# Designing a minibinder for ribosomal RNA large subunit methyltransferase H

The target is *Helicobacter* ribosomal RNA large subunit methyltransferase H.

Target sequence: MRCVVYSIAKSSPLELVKIYQKQCRQFDCELELVDLFPKNTANAQKVSKKLAQKSYSLAFEPYLNPKAKNIALHPKAQRGDSFAFSKMLENHLNINFFIAGAYGFEENFLKDCQAWSLSEMTFSHEVAKIVLCEQIYRALSIIFKHPYHK

Starting binder: MIRLTLDELAEKFKLDPDSDPDPSLQRAKRGVLAKLRARGGDEHYFEDLDAAEDYVATVYLEVFAEMAAEEQQ

A model of the two together, with the target as the first chain:
């Protein structure tokens, strides 16, 4: 099983990511974080919301795989508990998570993904990545250790 | 349906290169205006302003891609 988190970001908190990568490996899941911040995105964010959103879609396009489970983290999407999240990951060999930049997703990109919300509350980009990694590990625990996991 | 001249597009979406102090954005705006002129001349037609903005954003991305390719040569 492979989980990749594609983010419009310059960096990720490496020390915490390594902890979650180790934890996910106990369930035969490779967790990767891929930070994408091309020069075109930096320029697009100076121009407009719509151009910024399109630049995020352009950056994600090479990684959008129709044979994988593609999940866009969108604050206004459906939410659920850790069990609901785990069902979304179950029975998929390749899972891609996408985290847009500050201006959010282009609507056309969302049509190619299942949208999901981590919380009603707004997180910084760095905190959102950490929360996602924790939820992935918890979901794997539910899938492979049920019924003894809470 | 709406009709926008090239001057109206430039005003509405701030495409005047001289209005931006950033040289990379100045060059990008010149490229966008050149492509709009080459493709539609002086008159462009859209469903609404959202469709016009969407098209201008697409042209911007084409220009940024060309600029990035030139920088790697």
């Amino acid at each position: 099983m492979r989980c990749v988190v594609y983010s419009i970001a310059k960096s990720s908190p490496l020390e915490l990511v390594k902890i979650y990568q180790k934890q996910c490996r106990q369930f035969d899941c490779e967790l990767e974080l891929v930070d994408l911040f091309p020069k075109n995105t930096a320029n697009a964010q100076k121009v407009s919301k719509k151009l910024a959103q399109k630049s995020y879609s352009l950056a994600f396009e090479p990684y959008l795989n129709p044979k994988a489970k593609n999940i866009a983290l969108h604050p206004k999407a459906q939410r659920g508990d850790s069990f609901a999240f785990s069902k979304m990951l179950e029975n998929h060999l390749n899972i891609n998570f996408f985290i847009a930049g500050a201006y959010g997703f282009e609507e056309n990109f969302l049509k190619d993904c299942q949208a999901w919300s981590l919380s009603e509350m707004t997180f910084s980009h760095e905190v959102a990545k950490i929360v996602l990694c924790e939820q992935i590990y918890r979901a794997l625990s539910i899938i492979f250790k049920h019924p003894y996991h809470k | 349906m709406i009709r926008l001249t090239l001057d109206e597009l430039a005003e509405k979406f701030k495409l005047d290169p001289d209005s931006d102090p950033d040289p990379s954005l100045q060059r990008a705006k010149r490229g966008v205006l050149a492509k709009l002129r080459a493709r539609g001349g002086d008159e462009h037609y859209f469903e609404d302003l959202d469709a016009a903005e969407d098209y201008v954003a697409t042209v911007y991305l084409e220009v940024f891609a060309e600029m990035a390719a030139e920088e790697q040569q």

All structures and substitution effects described here come from computational prediction, not measurement.

## Helix 3 and its neighbors

What happens when the binder takes L25M, A57E and F64L together? Leu25 in helix 2 rests against target Lys46. In helix 3, Ala57 meets target Leu51 and Lys54, while Phe64 covers target Asn40, Asn43, Ala44 and Leu51.

Result: Computed binding goes down sharply, and the mutant has no reliable placement. A charge beside Leu51 or the missing ring could be responsible.

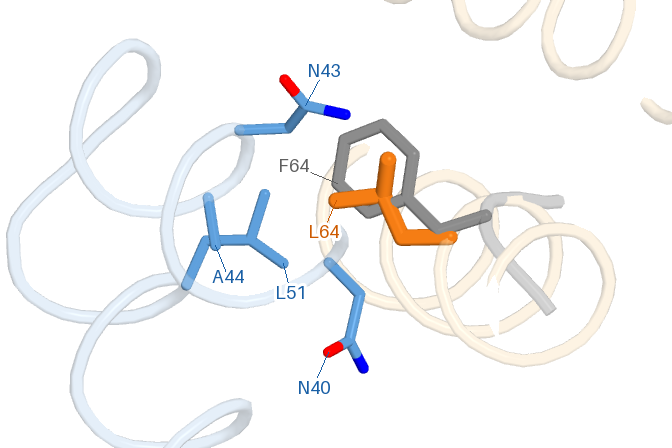
F64L beside target Asn40, Asn43, Ala44 and Leu51, with the old side chain gray, the new one orange and target residues blue. Only one of the repeated predictions is pictured each time, with dashes for its possible hydrogen bonds; the text goes by what most predictions agree on, which may be fewer bonds.

How does D54Q with F64H fare? Binder Asp54 packs and forms a salt bridge with target Lys54, close to the like-charged target Glu106. Phe64 covers the patch around target Ala44.

Result: Predicted affinity decreases. The binder shifts, with His64 against target Ile130 and Val131 and Gln54 lacking a steady partner. Losing both a charge pair and a hydrophobic ring may weaken the original site.

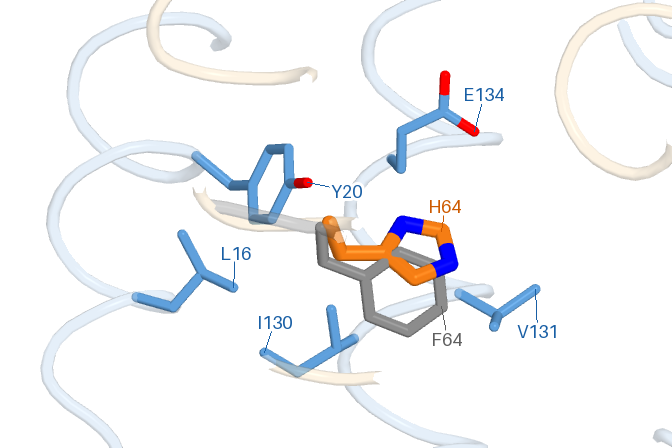
F64H in superimposed designs, with target Leu16, Tyr20, Ile130, Val131 and Glu134.

What about V59T and A68Q, both in helix 3? Val59 has no lasting target contact, and Ala68 only grazes target Asn40.

Result: Computed binding goes up, and this mutant becomes the parent sequence. Gln68 hydrogen-bonds to Asn40, Thr59 makes no steady contact, and binder Asp54 loses its packing against target Lys54. The new amide pairing is a plausible cause, though the substitutions are not separated.

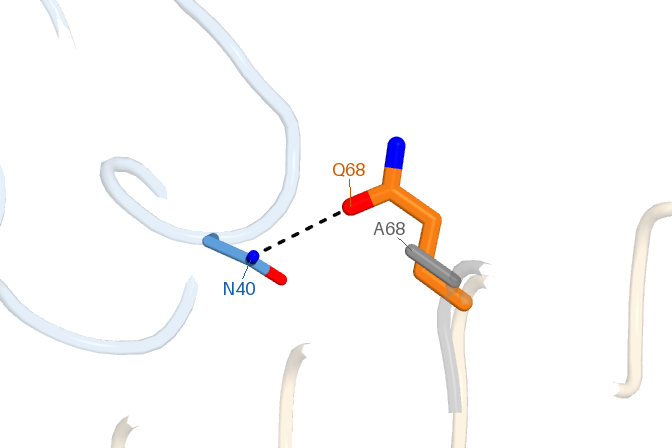
A68Q beside target Asn40.

## The interface edges and helix 3

What follows from D22F and E71H? Asp22, in a binder loop, forms a salt bridge with target Lys46, and Glu71 in helix 3 forms one with target Lys39.

Result: The pair is expected to reduce affinity. In a different pose, Phe22 lies against target Asp81, Ser82, Phe85, Leu118 and Gln135, while His71 packs and hydrogen-bonds with target Tyr137. The two acids probably help position the binder.

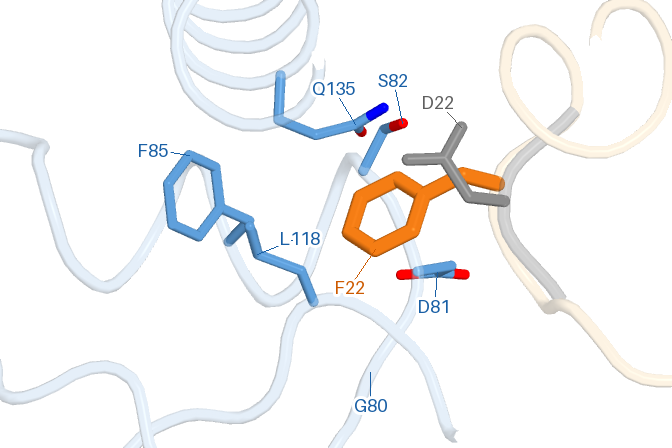
D22F in superimposed designs, with target Asp81, Ser82, Phe85, Leu118 and Gln135.

How does helix 3 respond to E53R, L61I and Q68L? Glu53 leans on target Lys50, Leu61 on target Leu51 and Lys54, and Gln68 hydrogen-bonds to target Asn40.

Result: Predicted affinity decreases and the binder moves. Arg53 has no steady partner, Ile61 brushes target Leu16 and Glu126, and Leu68 meets target Ile19 and Tyr20. Repulsion from Lys50, altered packing or the lost hydrogen bond could each contribute.

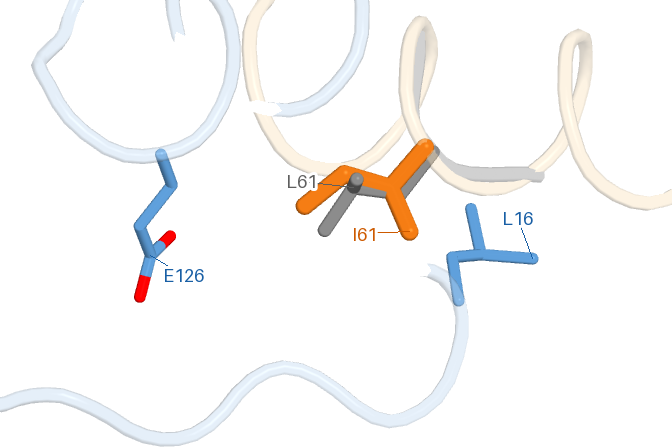
L61I in superimposed designs, with target Leu16 and Glu126.

What does S24T do alone? Ser24, in helix 2, has no consistent contact with the target.

Result: Predicted affinity increases, so Thr24 joins the parent sequence. It lightly touches target Asn43, and binder Asp54 packs against target Lys54 again. The added methyl group may settle the fit, but such small contact changes explain little.

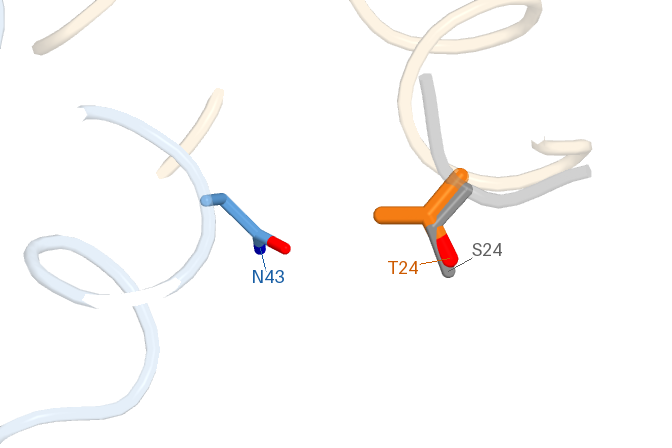
S24T beside target Asn43.

## Facing target Asn40 and Leu51

What is the effect of F64D? The Phe64 ring spans target Asn40, Asn43, Ala44 and Leu51.

Result: Computed binding goes down steeply, leaving no dependable pose. This single substitution shows that position 64 matters. Aspartate probably covers too little surface, and burying its charge beside Ala44 and Leu51 would be costly.

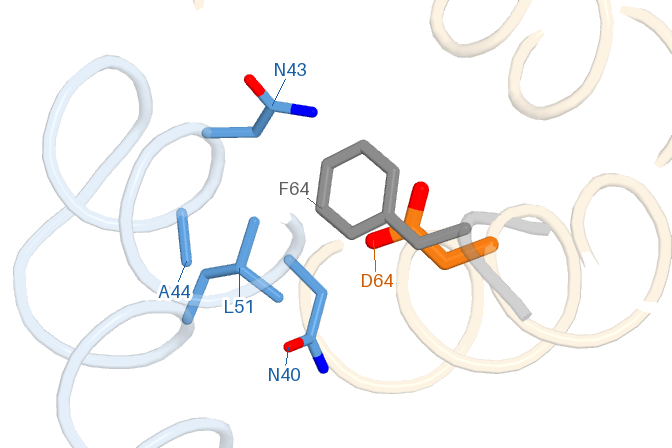
F64D with target Asn40, Asn43, Ala44 and Leu51.

How do D54E, Q68Y and E71D act together? Binder Asp54 pairs with target Lys54 near target Glu106, Gln68 with target Asn40, and Glu71 with target Lys39.

Result: They are expected to reduce affinity greatly. Glu54 forms salt bridges with target Lys50 and Lys54, still near Glu106. Tyr68 packs against Lys39 and Asn40 and hydrogen-bonds to target Asn43. Asp71, perhaps too short, loses Lys39. Added contacts evidently need not make a better interface.

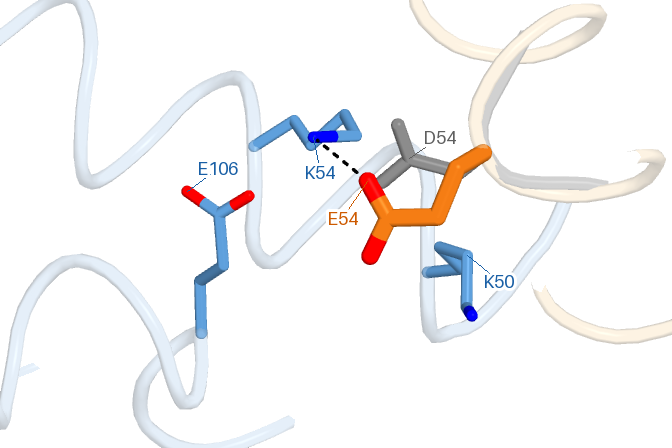
D54E with target Lys50, Lys54 and Glu106.

What happens with L61K? Leu61 sits against target Leu51, Lys54 and Ser55.

Result: Predicted affinity decreases. The binder relocates, placing Lys61 against target Leu16, Ile19 and Tyr20. A positive charge probably suits neither the greasy Leu51 nor the positive Lys54.

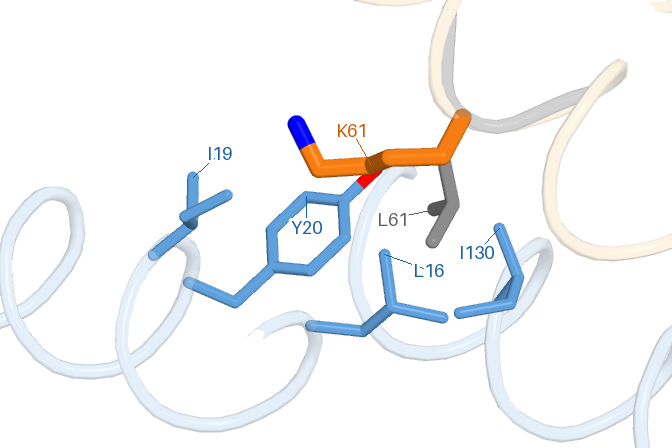
L61K in superimposed designs, with target Leu16, Ile19, Tyr20 and Ile130.

What about combining L25N, E53R and F64L? Leu25 contacts target Lys46 and Val47, Glu53 contacts target Lys50, and Phe64 covers the patch around target Ala44.

Result: Computed binding goes far down, and the pose becomes uncertain. The mutant trims hydrophobic surface in two places and puts a positive charge by Lys50, so no one substitution can be blamed.

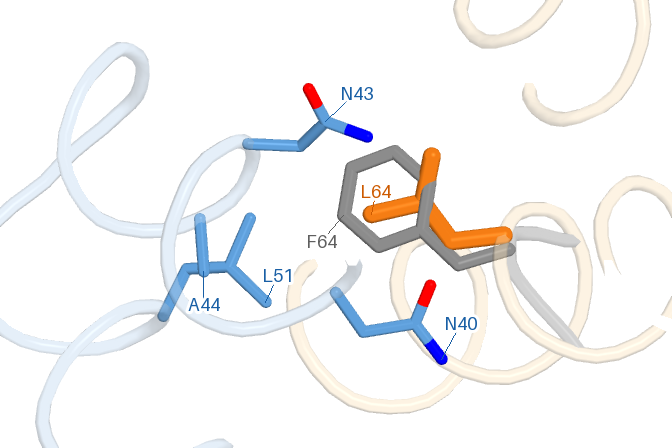
F64L laid onto the parent sequence's pose, with target Asn40, Asn43, Ala44 and Leu51.

What does Q68L do by itself? The Gln68 amide hydrogen-bonds to target Asn40.

Result: This substitution is expected to reduce affinity. Leu68 merely skims target Lys39, and its side chain cannot form hydrogen bonds, which supports a role for the Asn40 pairing.

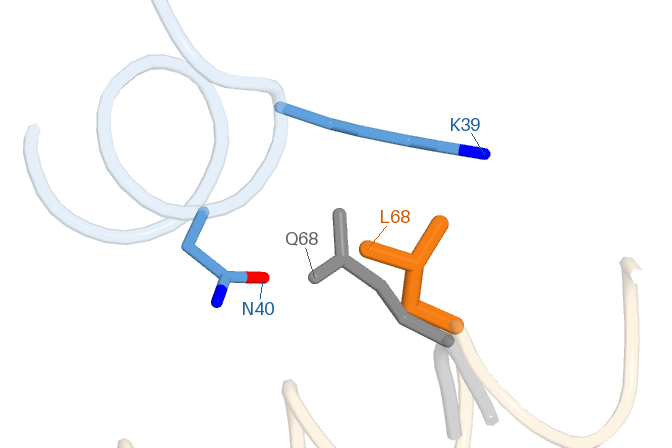
Q68L with target Lys39 and Asn40.

And how does Q68H compare with the parent sequence? It too replaces the glutamine bonded to target Asn40.

Result: Predicted affinity decreases sharply. His68 lies against target Lys39 without bonding to Asn40. Polarity alone seems insufficient, and glutamine's reach and flexibility may matter. The contacts do not explain why histidine costs more than leucine.

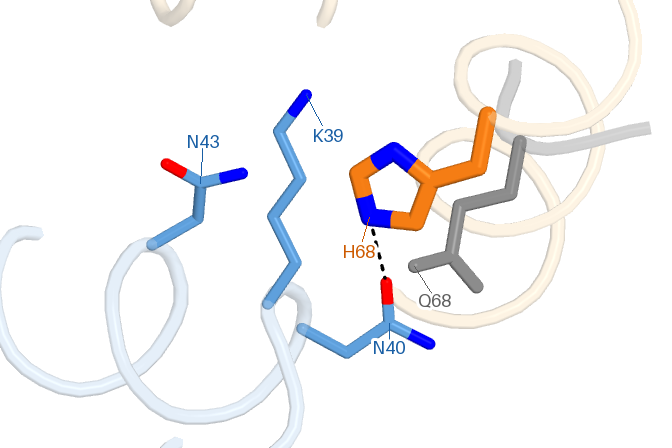
Q68H with target Lys39, Asn40 and Asn43.

## Around target Leu51 and Lys54

What comes of D20E, A38E and T58N? Asp20 in the loop and Ala38 in helix 2 have no steady target contacts, while Thr58 in helix 3 just reaches target Lys54.

Result: Computed binding goes up, and all three enter the parent sequence. Asn58 packs and hydrogen-bonds with Lys54, while binder Asp54 gives up its packing there but keeps its salt bridge. Neither new glutamate has a steady partner. The hydrogen bond may explain the gain, though extra negative charge could also suit this lysine-rich surface.

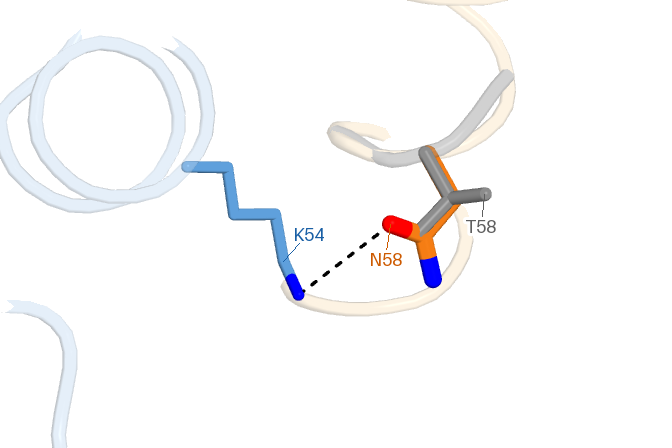
T58N beside target Lys54.

How does a mutant with L25M, Y60R and F64G fare? Leu25 touches target Lys46 and Val47, Tyr60 covers target Val47 and Leu51, and Phe64 also reaches Leu51.

Result: Predicted affinity decreases greatly, with no trustworthy pose. Removing both rings probably strips away much of the hydrophobic contact, although their individual shares, and that of Met25, are unknown.

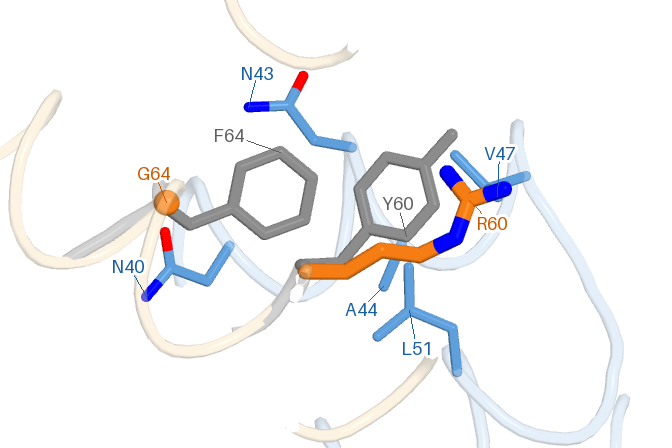
F64G and Y60R laid onto the parent sequence's pose, with target Asn40, Asn43, Ala44, Val47 and Leu51.

What does L61K do in the updated parent sequence? Here Leu61 rests on target Leu51 and Lys54.

Result: Computed binding goes down, this time steeply, and no convincing placement emerges. Both backgrounds thus suggest that lysine is poorly suited to this spot.

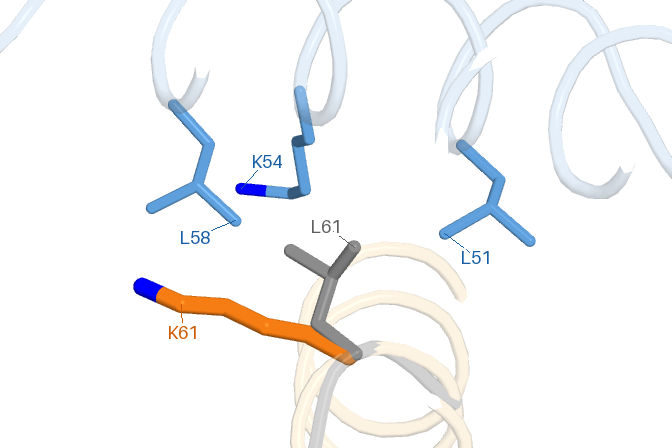
L61K laid onto the parent sequence's pose, with target Leu51, Lys54 and Leu58.

What is the effect of A57D? Ala57 nestles among target Lys50, Leu51 and Lys54.

Result: It is expected to reduce affinity substantially. Asp57 still touches Leu51 and Lys54, but binder Asp50 loses its salt bridge to Lys50 and binder Asn58 loses its hydrogen bond. Binder Asp54 also moves away from target Glu106. Despite the nearby lysines, a larger, charged side chain seems to disturb this close fit.

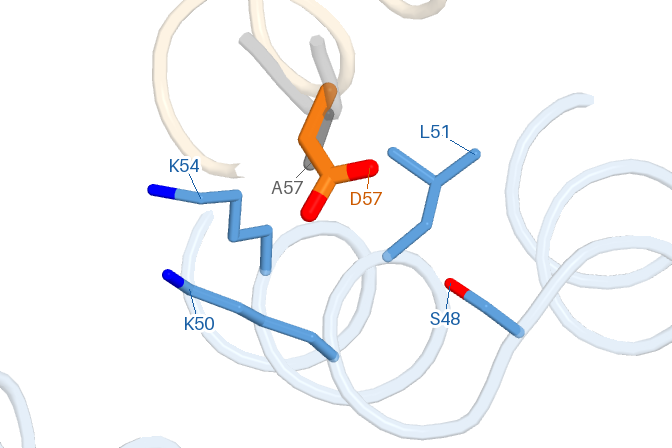
A57D with target Ser48, Lys50, Leu51 and Lys54.

How do E53D and L61M compare with the parent sequence? Glu53 lies against target Lys50, and Leu61 against target Leu51 and Lys54.

Result: Predicted affinity stays about the same, and neither substitution is kept. Asp53 retains Lys50, while Met61 keeps leucine's partners and adds target Ser55 and Leu58. Binder Leu25 gains packing with target Asn43, and binder Asp54 with Lys50. Preserving an acid and a hydrophobic side chain probably explains the tolerance.

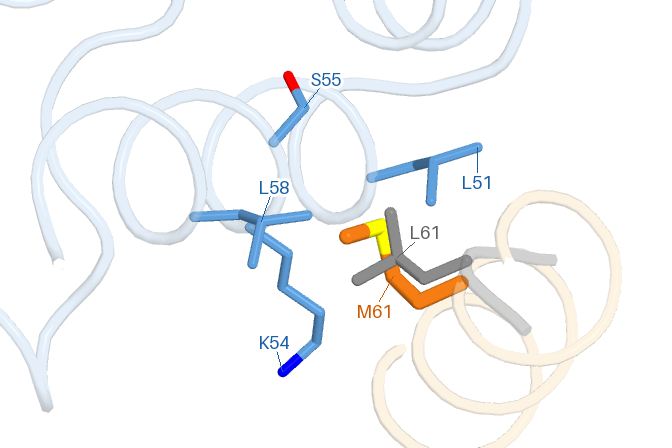
L61M with target Leu51, Lys54, Ser55 and Leu58.

## What the target asks of a binder

The best design carries D20E, S24T, A38E, T58N, V59T and A68Q. Its predicted affinity is far above that of the starting binder, and its interface is modelled with confidence.

Final binder: MIRLTLDELAEKFKLDPDSEPDPTLQRAKRGVLAKLRERGGDEHYFEDLDAAEDYVANTYLEVFAEMQAEEQQ

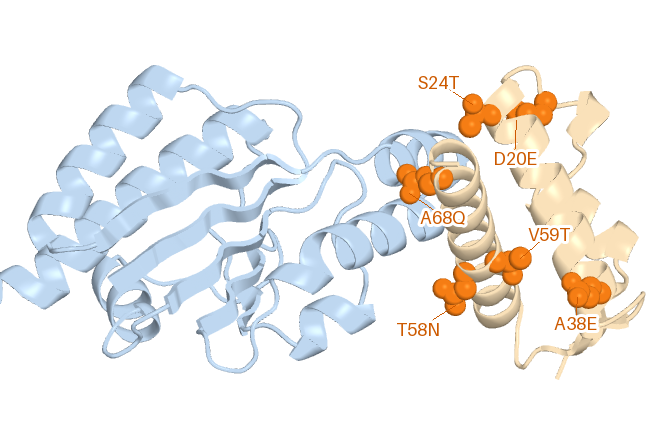
The final complex, with the target pale blue, the binder pale orange and substituted side chains as orange spheres.

The predictions favor a hydrophobic center over target Ala44, Val47 and Leu51, supplied by binder Leu25, Tyr60, Leu61 and Phe64, with a small Ala57 where the fit is close. Methionine appears tolerated at position 61. The evidence for Leu25 and Tyr60 comes only from contacts and combined substitutions.

Around that center, they favor acids facing the target's lysines: binder Asp22 toward Lys46, Asp50 and Glu53 toward Lys50, Asp54 toward Lys54, and Glu71 toward Lys39. Binder Gln68 and Asn58 add amide hydrogen bonds to target Asn40 and Lys54, and threonine is preferred over serine at binder position 24.

They argue against aspartate at binder positions 57 or 64, lysine at 61, and leucine or histidine at 68. Every mutant that replaces Phe64 or removes an acid facing a lysine has lower predicted affinity, though most of those carry other substitutions too.